Mutations in an antibody Fv designed against a YCII-related domain-containing protein from Trebonia

The binder covers a largely hydrophobic surface of this Trebonia protein, formed by a helical stretch, an adjoining loop and neighbouring strands, with acidic side chains at its edges. All structures and binding effects described here are computed, with none measured.

Target sequence: MSKFMILYRAPVSSRDQLANATPEQLEAGAAAWQAWGTKVGYALADLGAPLAHTTHVGAGAAGADGVCGFSVIEAGSADEVDTILDGHPHLQMPGASIEVLEFIPMGDL

Starting Fv: VH: EVQLVESGGGLVQPGGSLRLSCAASGFLLHLFDMNWVRQAPGKGLEWVSYIKYHFGDTYYADSVKGRFTISRDNAKNSLYLQMNSLRAEDTAVYYCARDLFFFFFVKAIAHWGQGTLVTVSS VL: DIQLTQSPSSLSASVGDRVTITCQASQDIDDYLNWYQQKPGKAPKLLIYDATKLRTGVPSRFSGSGSGTDFTFTISSLQPEDIATYYCQQDYDEDGRTFGGGTKVEIK

In silico complex, binder last:
């Protein structure tokens, strides 16, 4: 059983998405996320949070641009993660994508 | 359908302890911020505590900090409030409540149980 | 702690009257303010979130306005079923989700 970081990317920030949404759209979006989270159940180890880019420190390439949120999923394989993400509500937004990163347990390094 | 059913209220002496339970159905409790809110007889609403879905961080009103502990049991889909060192001013109806919205920056307490009465009296 | 001061603490009005309730925050809370209705013997009901957003299914005679420190809740035409106590509540501060003192609305 492994953990996977799920990064949500979008061309529109979470703040701008909220500012432009009607109450009906906000409540429909919330219902869709609730339904997805319920279907995934305890494999969704952490629903996560919305994120905003604040700053970049260091000379290296920034990996955080376009990231607007995250979740953590527990699964036996990357194929199982693909099944879990099938029909994910974030992918309903034009231009949206999901990046999957596997946690490496410190004892395996 | 979202349902929240509180239990464990009753009469207790000052300095005593009581544990409230809230059984949730229609949703997975660990995916939401969950609250306890109380209302003393004839008085207004007072937020008591919440546990965030994210990391399970807990927060408390100053009036209960150090005496009350919020917790959850994900396997039982249940929320708890352990109340220690009870005082007369803790007498209230205690509501279990769930936030309306858990992932977009909108926060509001939207789903409420019917409450359980706690009476702290000699 | 962010303090919310509601005014008035109670009011009486006739059916059809416009009712206005104010909520003042002790600091700028942007638009992180919610309004609740509580009828006697019942749990509170969320009416408005984010200061101005009417929850779906709530009658359009209810509205909210304001931002920063000064917020207003309005019933455009009071109905008999609107007899209740109304509360504002802030969600700006993670350490306290404080409520206002409430406003009891009665029919004359």
């Amino acid at each position: 059983m492994s953990k996977f970081m799920i990064l949500y990317r979008a061309p529109v920030s979470s703040r701008d998405q909220l500012a432009n949404a009607t109450p009906e759209q906000l409540e429909a979006g919330a219902a869709a996320w609730q339904a997805w989270g319920t279907k995934v159940g305890y494999a969704l180890a952490d629903l996560g949070a919305p994120l905003a880019h604040t700053t970049h420190v260091g000379a290296g390439a920034a990996g955080a641009d376009g990231v607007c949120g995250f979740s953590v999923i527990e699964a036996g394989s990357a194929d199982e993660v693909d099944t879990i993400l099938d029909g994910h509500p974030h992918l309903q937004m034009p231009g949206a994508s999901i990046e999957v990163l596997e946690f490496i347990p410190m004892g395996d390094l | 359908e979202v349902q929240l059913v509180e239990s464990g209220g009753g009469l207790v002496q000052p300095g005593g302890s009581l544990r409230l339970s809230c059984a949730a159905s229609g949703f997975l409790l660990h995916l939401f911020d969950m609250n306890w809110v109380r209302q003393a007889p004839g008085k207004g609403l007072e937020w008591v505590s919440y546990i965030k879905y994210h990391f399970g961080d807990t927060y408390y009103a100053d009036s209960v900090k150090g005496r009350f502990t919020i917790s959850r049991d994900n396997a039982k889909n249940s929320l708890y409030l352990q109340m220690n060192s009870l005082r007369a001013e803790d007498t209230a109806v205690y509501y279990c409540a769930r936030d309306l919205f858990f992932f977009f920056f909108v926060k509001a307490i939207a789903h409420w149980g019917q409450g359980t009465l706690v009476t702290v009296s000699s | 702690d962010i303090q919310l001061t509601q005014s008035p603490s109670s009011l009486s009005a006739s059916v059809g009257d416009r009712v206005t309730i104010t909520c003042q925050a002790s600091q700028d809370i942007d638009d992180y303010l919610n309004w609740y209705q509580q009828k006697p013997g019942k749990a509170p009901k969320l009416l408005i979130y984010d200061a101005t957003k009417l929850r779906t299914g709530v009658p359009s005679r209810f509205s909210g306005s304001g931002s920063g420190t000064d917020f207003t809740f309005t019933i455009s035409s009071l109905q008999p079923e609107d007899i209740a106590t109304y509360y504002c509540q802030q969600d700006y501060d993670e350490d306290g989700r404080t409520f206002g003192g409430g406003t009891k609305v009665e029919i004359k």

Heavy- and light-chain residues carry the prefixes H: and L:, and target residues have none. Numbering is sequential along each chain. Each variant is built on and compared with the current lead, initially the starting Fv.

The first variant combines H:Tyr53Trp and H:Val106Ala, and predicted affinity is much lower. In CDR-H2, H:Tyr53 packs against Leu47 and Gly48 and hydrogen-bonds to the Gly48 backbone, while H:Val106 in CDR-H3 only grazes Leu18 and Leu26. The variant has no reliable pose. Tryptophan may fit poorly against the loop, but the two mutations cannot be separated.

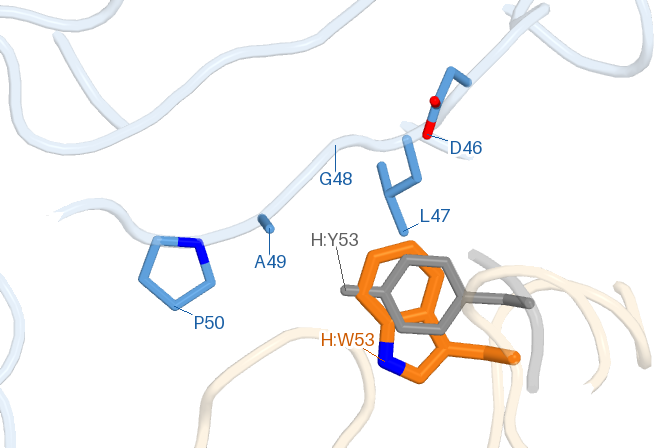
H:Tyr53Trp beside target residues Asp46 to Pro50, with the old side chain gray, the new one orange and the target blue. Dashes in these pictures mark polar contacts in a single prediction; the description keeps to bonds found in a majority of the models.

H:His30Arg, in CDR-H1, increases predicted affinity. The histidine rests on Tyr42, whereas arginine hydrogen-bonds to the backbone of Gly41 and Leu44. Its long side chain and multiple donors probably suit the carbonyls of this loop. The variant becomes the current lead.

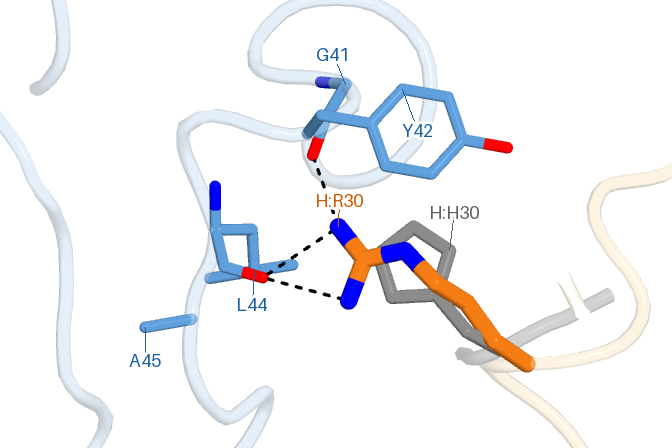
H:His30Arg with Gly41, Tyr42, Leu44 and Ala45.

L:Lys53Met, in CDR-L2, underperforms in silico. Lysine lies against Pro23 and Leu26, while methionine keeps Pro23 but trades Leu26 for Thr22. That shift, or the loss of positive charge near an acidic helix, may account for the result.

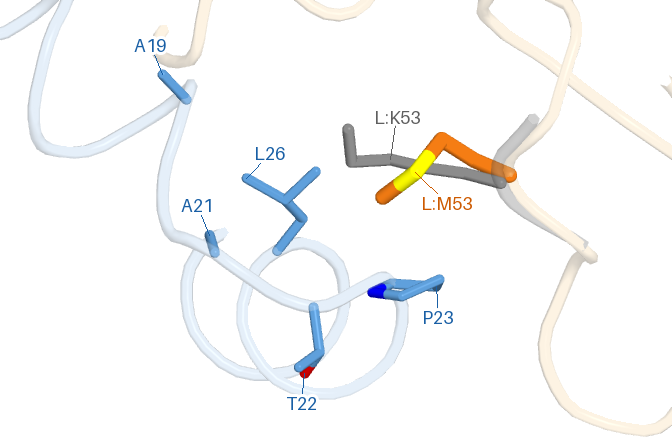
L:Lys53Met with Thr22, Pro23 and Leu26.

For L:Thr56Lys, also in CDR-L2, the predicted effect is negative. Threonine hydrogen-bonds to Glu27 through both backbone and side chain. Although lysine might seem a natural partner for glutamate, this variant cannot be placed on the target with confidence.

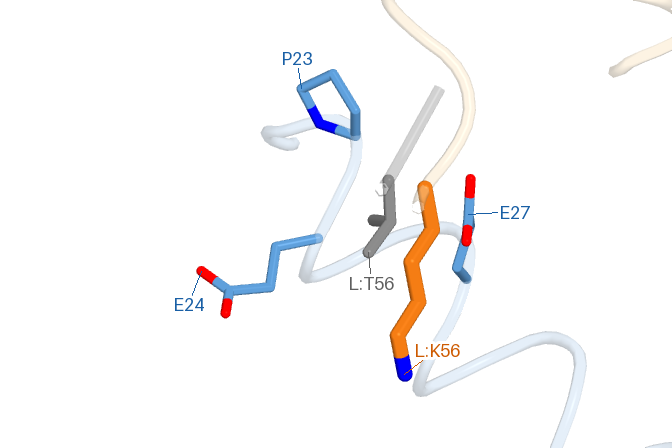
L:Thr56Lys with Pro23, Glu24 and Glu27.

With L:Thr56Arg, predicted affinity decreases sharply. Again, no dependable pose replaces the threonine's bonds to Glu27. The two results suggest that a short hydroxyl side chain fits here better than a long cation.

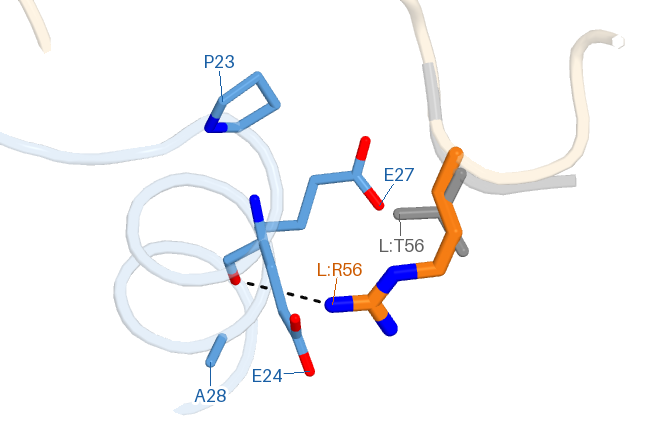
L:Thr56Arg with Pro23, Glu24, Glu27 and Ala28.

The pair L:Tyr32Trp and L:Tyr49Trp is predicted to be harmful. Neither residue at L:32, in CDR-L1, makes steady target contact. At framework position L:49, tryptophan preserves the packing on Pro23 and Leu26 but loses the tyrosine's hydrogen bond to Glu27. The missing hydroxyl is a plausible cause, though it is not tested alone.

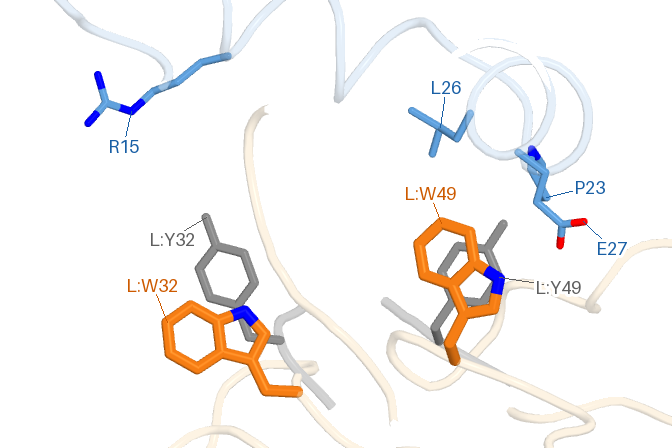
L:Tyr49Trp and L:Tyr32Trp with Arg15, Pro23, Leu26 and Glu27.

Combining H:Phe103Ile with L:Arg55Leu lowers predicted affinity. In CDR-H3, H:Phe103 sits among Tyr8, Trp33, Leu47, Gly48 and Ala49, whereas isoleucine merely brushes Leu26. Position L:55 hardly reaches Glu27 with either side chain. H:Phe104 also loses Trp33, and L:Tyr49 its bond to Glu27. The phenyl ring may anchor the surrounding interface, although the light-chain mutation could contribute.

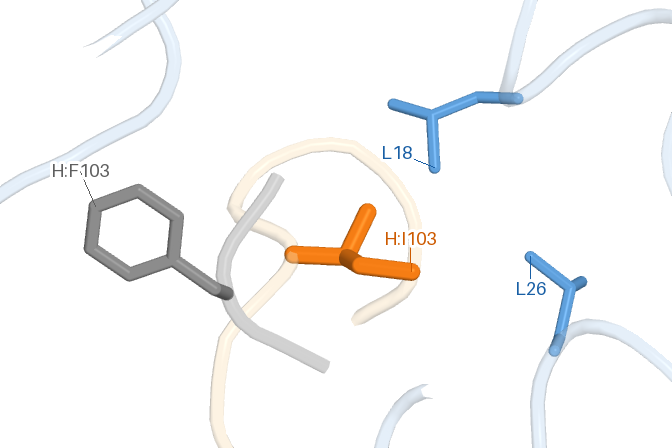
H:Phe103Ile with Leu18 and Leu26, with the old binder superimposed on the new pose.

Predicted affinity is lower with H:Leu31Asn in CDR-H1. Leucine packs on Gly37 and Leu47. Asparagine lies against Leu44, Asp46 and Leu47 and hydrogen-bonds to the backbone of both leucines. Elsewhere, H:Phe32 loses Gln34, L:Tyr49 its bond to Glu27, and L:Lys53 its contact with Pro23. The local gains seem to come at the cost of the wider fit.

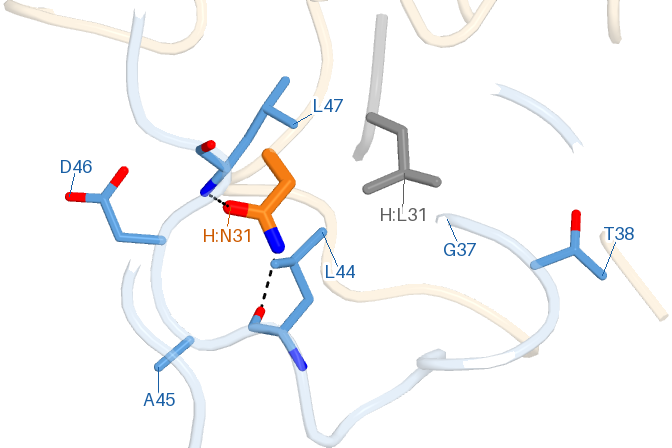
H:Leu31Asn with Gly37, Thr38, Leu44, Asp46 and Leu47.

H:Arg98Gly, at the base of CDR-H3, has a negative predicted effect. Arginine only skims Gln34 and glycine makes no steady contact, yet H:Tyr53 and H:Phe103 both stop packing on Gly48. The arginine may help shape the binding loops.

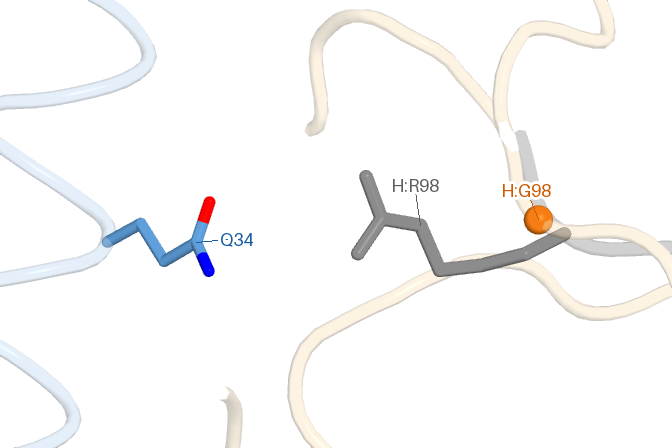
H:Arg98Gly with Gln34.

A variant carrying H:Phe104Ile and L:Thr56Lys underperforms in silico. The CDR-H3 phenylalanine contacts Leu18 and Trp33, while isoleucine packs on Leu26 instead. Lysine keeps the backbone bond to Glu27 but lacks the side-chain bond. Since L:Thr56Lys is unfavorable alone, the effect of the isoleucine remains uncertain.

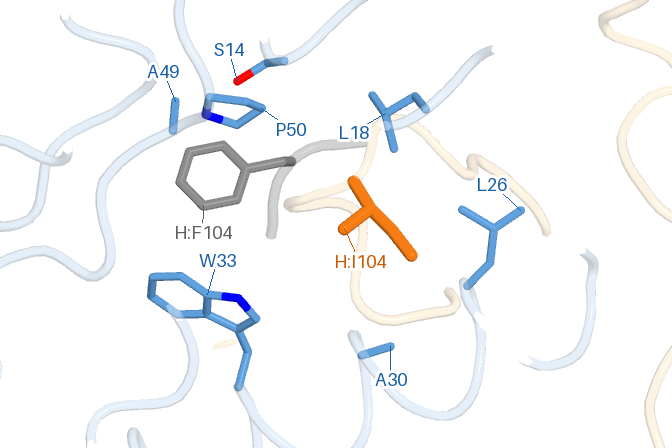
H:Phe104Ile with Leu18, Leu26, Ala30 and Trp33.

Together, H:Leu28Phe and H:Tyr53Leu decrease predicted affinity. In CDR-H1, light contact with Gly37, Thr38 and Gly41 becomes packing on Thr38. Leucine at H:53 retains Leu47 but neither packs on nor bonds to Gly48, and L:Tyr49 loses its bond to Glu27. Both replacements of H:Tyr53 remove its hydroxyl, which may matter, but neither is tested alone.

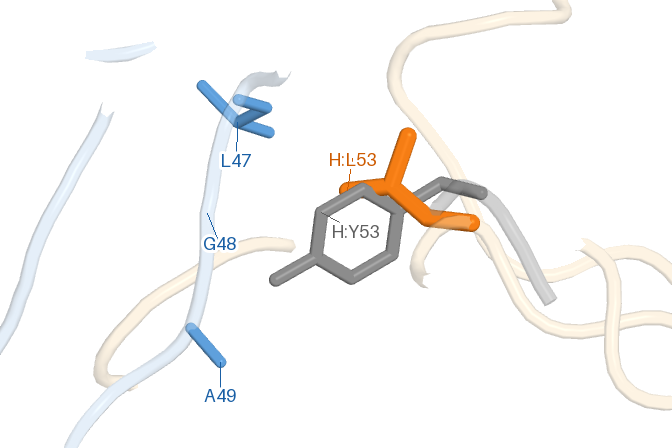
H:Tyr53Leu with Leu47, Gly48 and Ala49.

H:Phe101Lys with H:Phe102Leu is predicted to be strongly harmful. Both CDR-H3 rings only graze Ala30 in the current lead, although H:Phe102 packs on Trp33, Gln34 and Leu47 in the starting model. No trustworthy pose emerges for the variant. A charge may be poorly tolerated beside this hydrophobic face, but the contacts do not settle the cause.

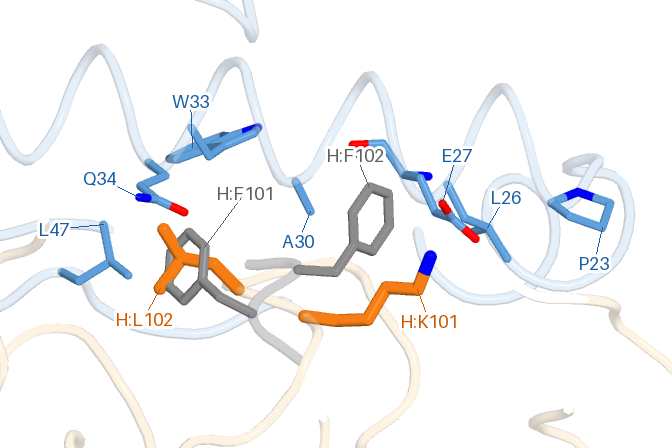
H:Phe101Lys and H:Phe102Leu with Ala30, Trp33, Gln34 and Leu47.

H:Leu100Phe, in CDR-H3, outperforms the current lead in silico and is carried forward. Neither side chain touches the target consistently, so contacts do not explain the gain. An effect on loop shape is possible.

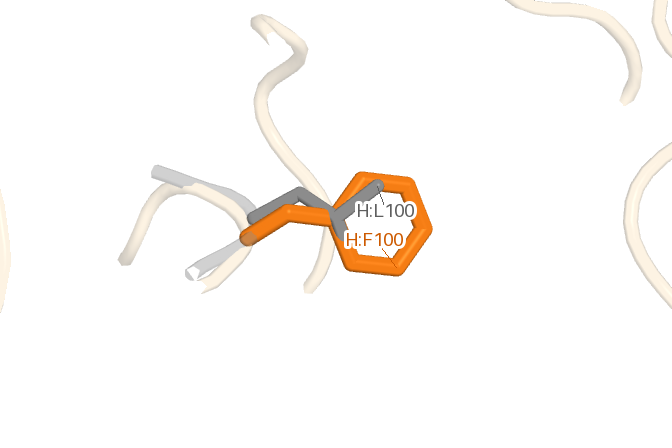
H:Leu100Phe, with no target residue close enough to be drawn.

With H:Phe102Gly, predicted affinity is higher. By now this position has no steady contact with either residue, but neighbouring H:Phe101 gains packing on Ala30. Glycine may let the loop turn more freely and seat the adjacent ring. This variant becomes the current lead.

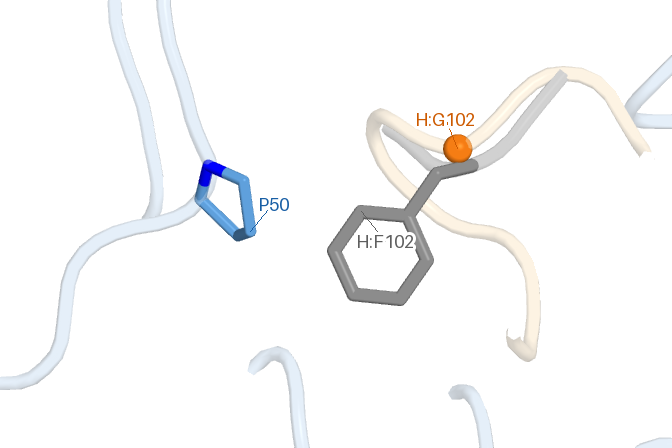
H:Phe102Gly with Pro50.

H:Phe101Asp lowers predicted affinity. The ring now packs on Ala30, Trp33, Gln34 and Leu47, of which aspartate retains only Ala30. H:Phe100 gains Ala30 and H:Phe105 gains Gly29 and Trp33, but H:Leu31 loses Leu47, H:Phe103 loses Tyr8 and H:Phe104 loses Trp33. Together with the earlier lysine variant, this suggests that the site prefers a large nonpolar group to either charge.

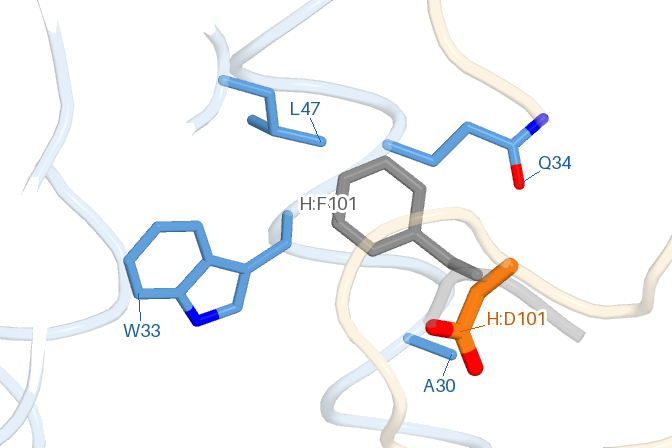
H:Phe101Asp with Ala30, Trp33, Gln34 and Leu47.

For H:His54Phe with H:Ala110Leu, the predicted effect is positive, and both are kept. In CDR-H2, phenylalanine gives up the histidine's hydrogen bond to Asp46, retains Gly48 and Phe70, and adds Ala49. Position H:110, in CDR-H3, has no steady contact before or after. H:Phe100 gains Leu26 and Ala30, while L:Tyr49 loses packing on Glu27. Broader nonpolar contact may outweigh the lost bond, but neither mutation can be credited alone.

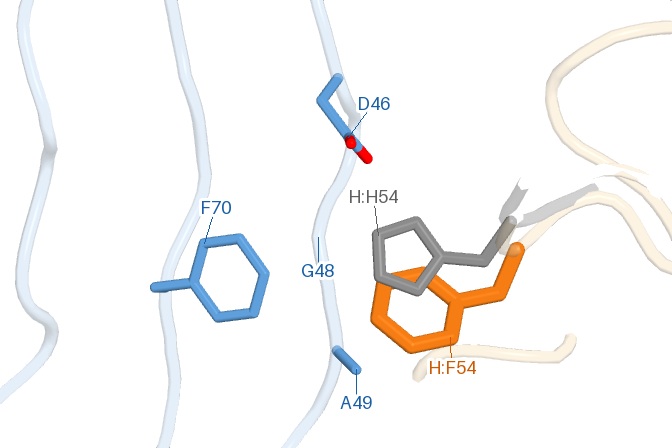
H:His54Phe with Asp46, Gly48, Ala49 and Phe70.

This variant is the best overall, carrying H:His30Arg, H:His54Phe, H:Leu100Phe, H:Phe102Gly and H:Ala110Leu. Its predicted affinity is much higher than that of the starting Fv, and its interface is modelled with confidence.

Final Fv: VH: EVQLVESGGGLVQPGGSLRLSCAASGFLLRLFDMNWVRQAPGKGLEWVSYIKYFFGDTYYADSVKGRFTISRDNAKNSLYLQMNSLRAEDTAVYYCARDFFGFFFVKAILHWGQGTLVTVSS VL: DIQLTQSPSSLSASVGDRVTITCQASQDIDDYLNWYQQKPGKAPKLLIYDATKLRTGVPSRFSGSGSGTDFTFTISSLQPEDIATYYCQQDYDEDGRTFGGGTKVEIK

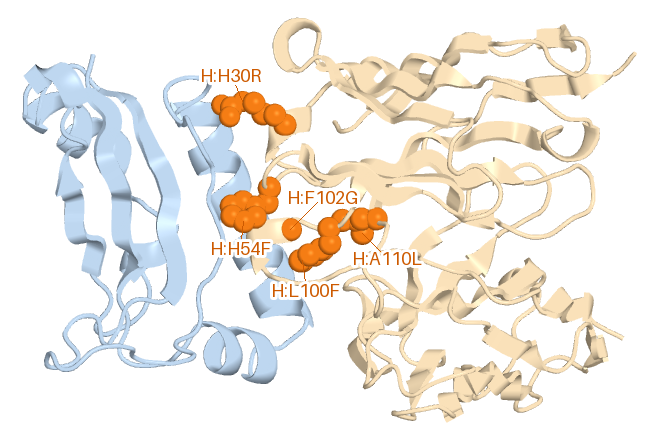
The final complex, with the target pale blue, the binder pale orange and side chains that differ from the start as orange spheres.

The predictions favor an aromatic CDR-H3 spread over the target's hydrophobic face. H:Phe101, H:Phe103 and H:Phe104 gather around Trp33, with H:Phe103 reaching Tyr8 and Leu47 to Pro50. H:Phe100 and H:Val106 cover Leu26, and H:Phe105 covers Leu18. Glycine at H:102 and arginine at H:98 appear to help indirectly. Along the target loop, the favored residues are the backbone-bonding H:Arg30 and H:Tyr53, the nonpolar H:Leu31 and, less certainly, H:Phe54 against Phe70. Near Pro23 and Glu27, the models prefer L:Lys53 for packing and the hydroxyls of L:Tyr49 and L:Thr56 for hydrogen bonds. They argue against long cations at L:56, charge at H:101, and polar bonds gained at the expense of packing elsewhere. Variants that replace the rings at H:103 or H:104, or the tyrosines at H:53 or L:49, are also disfavored, though that evidence comes only from paired mutations.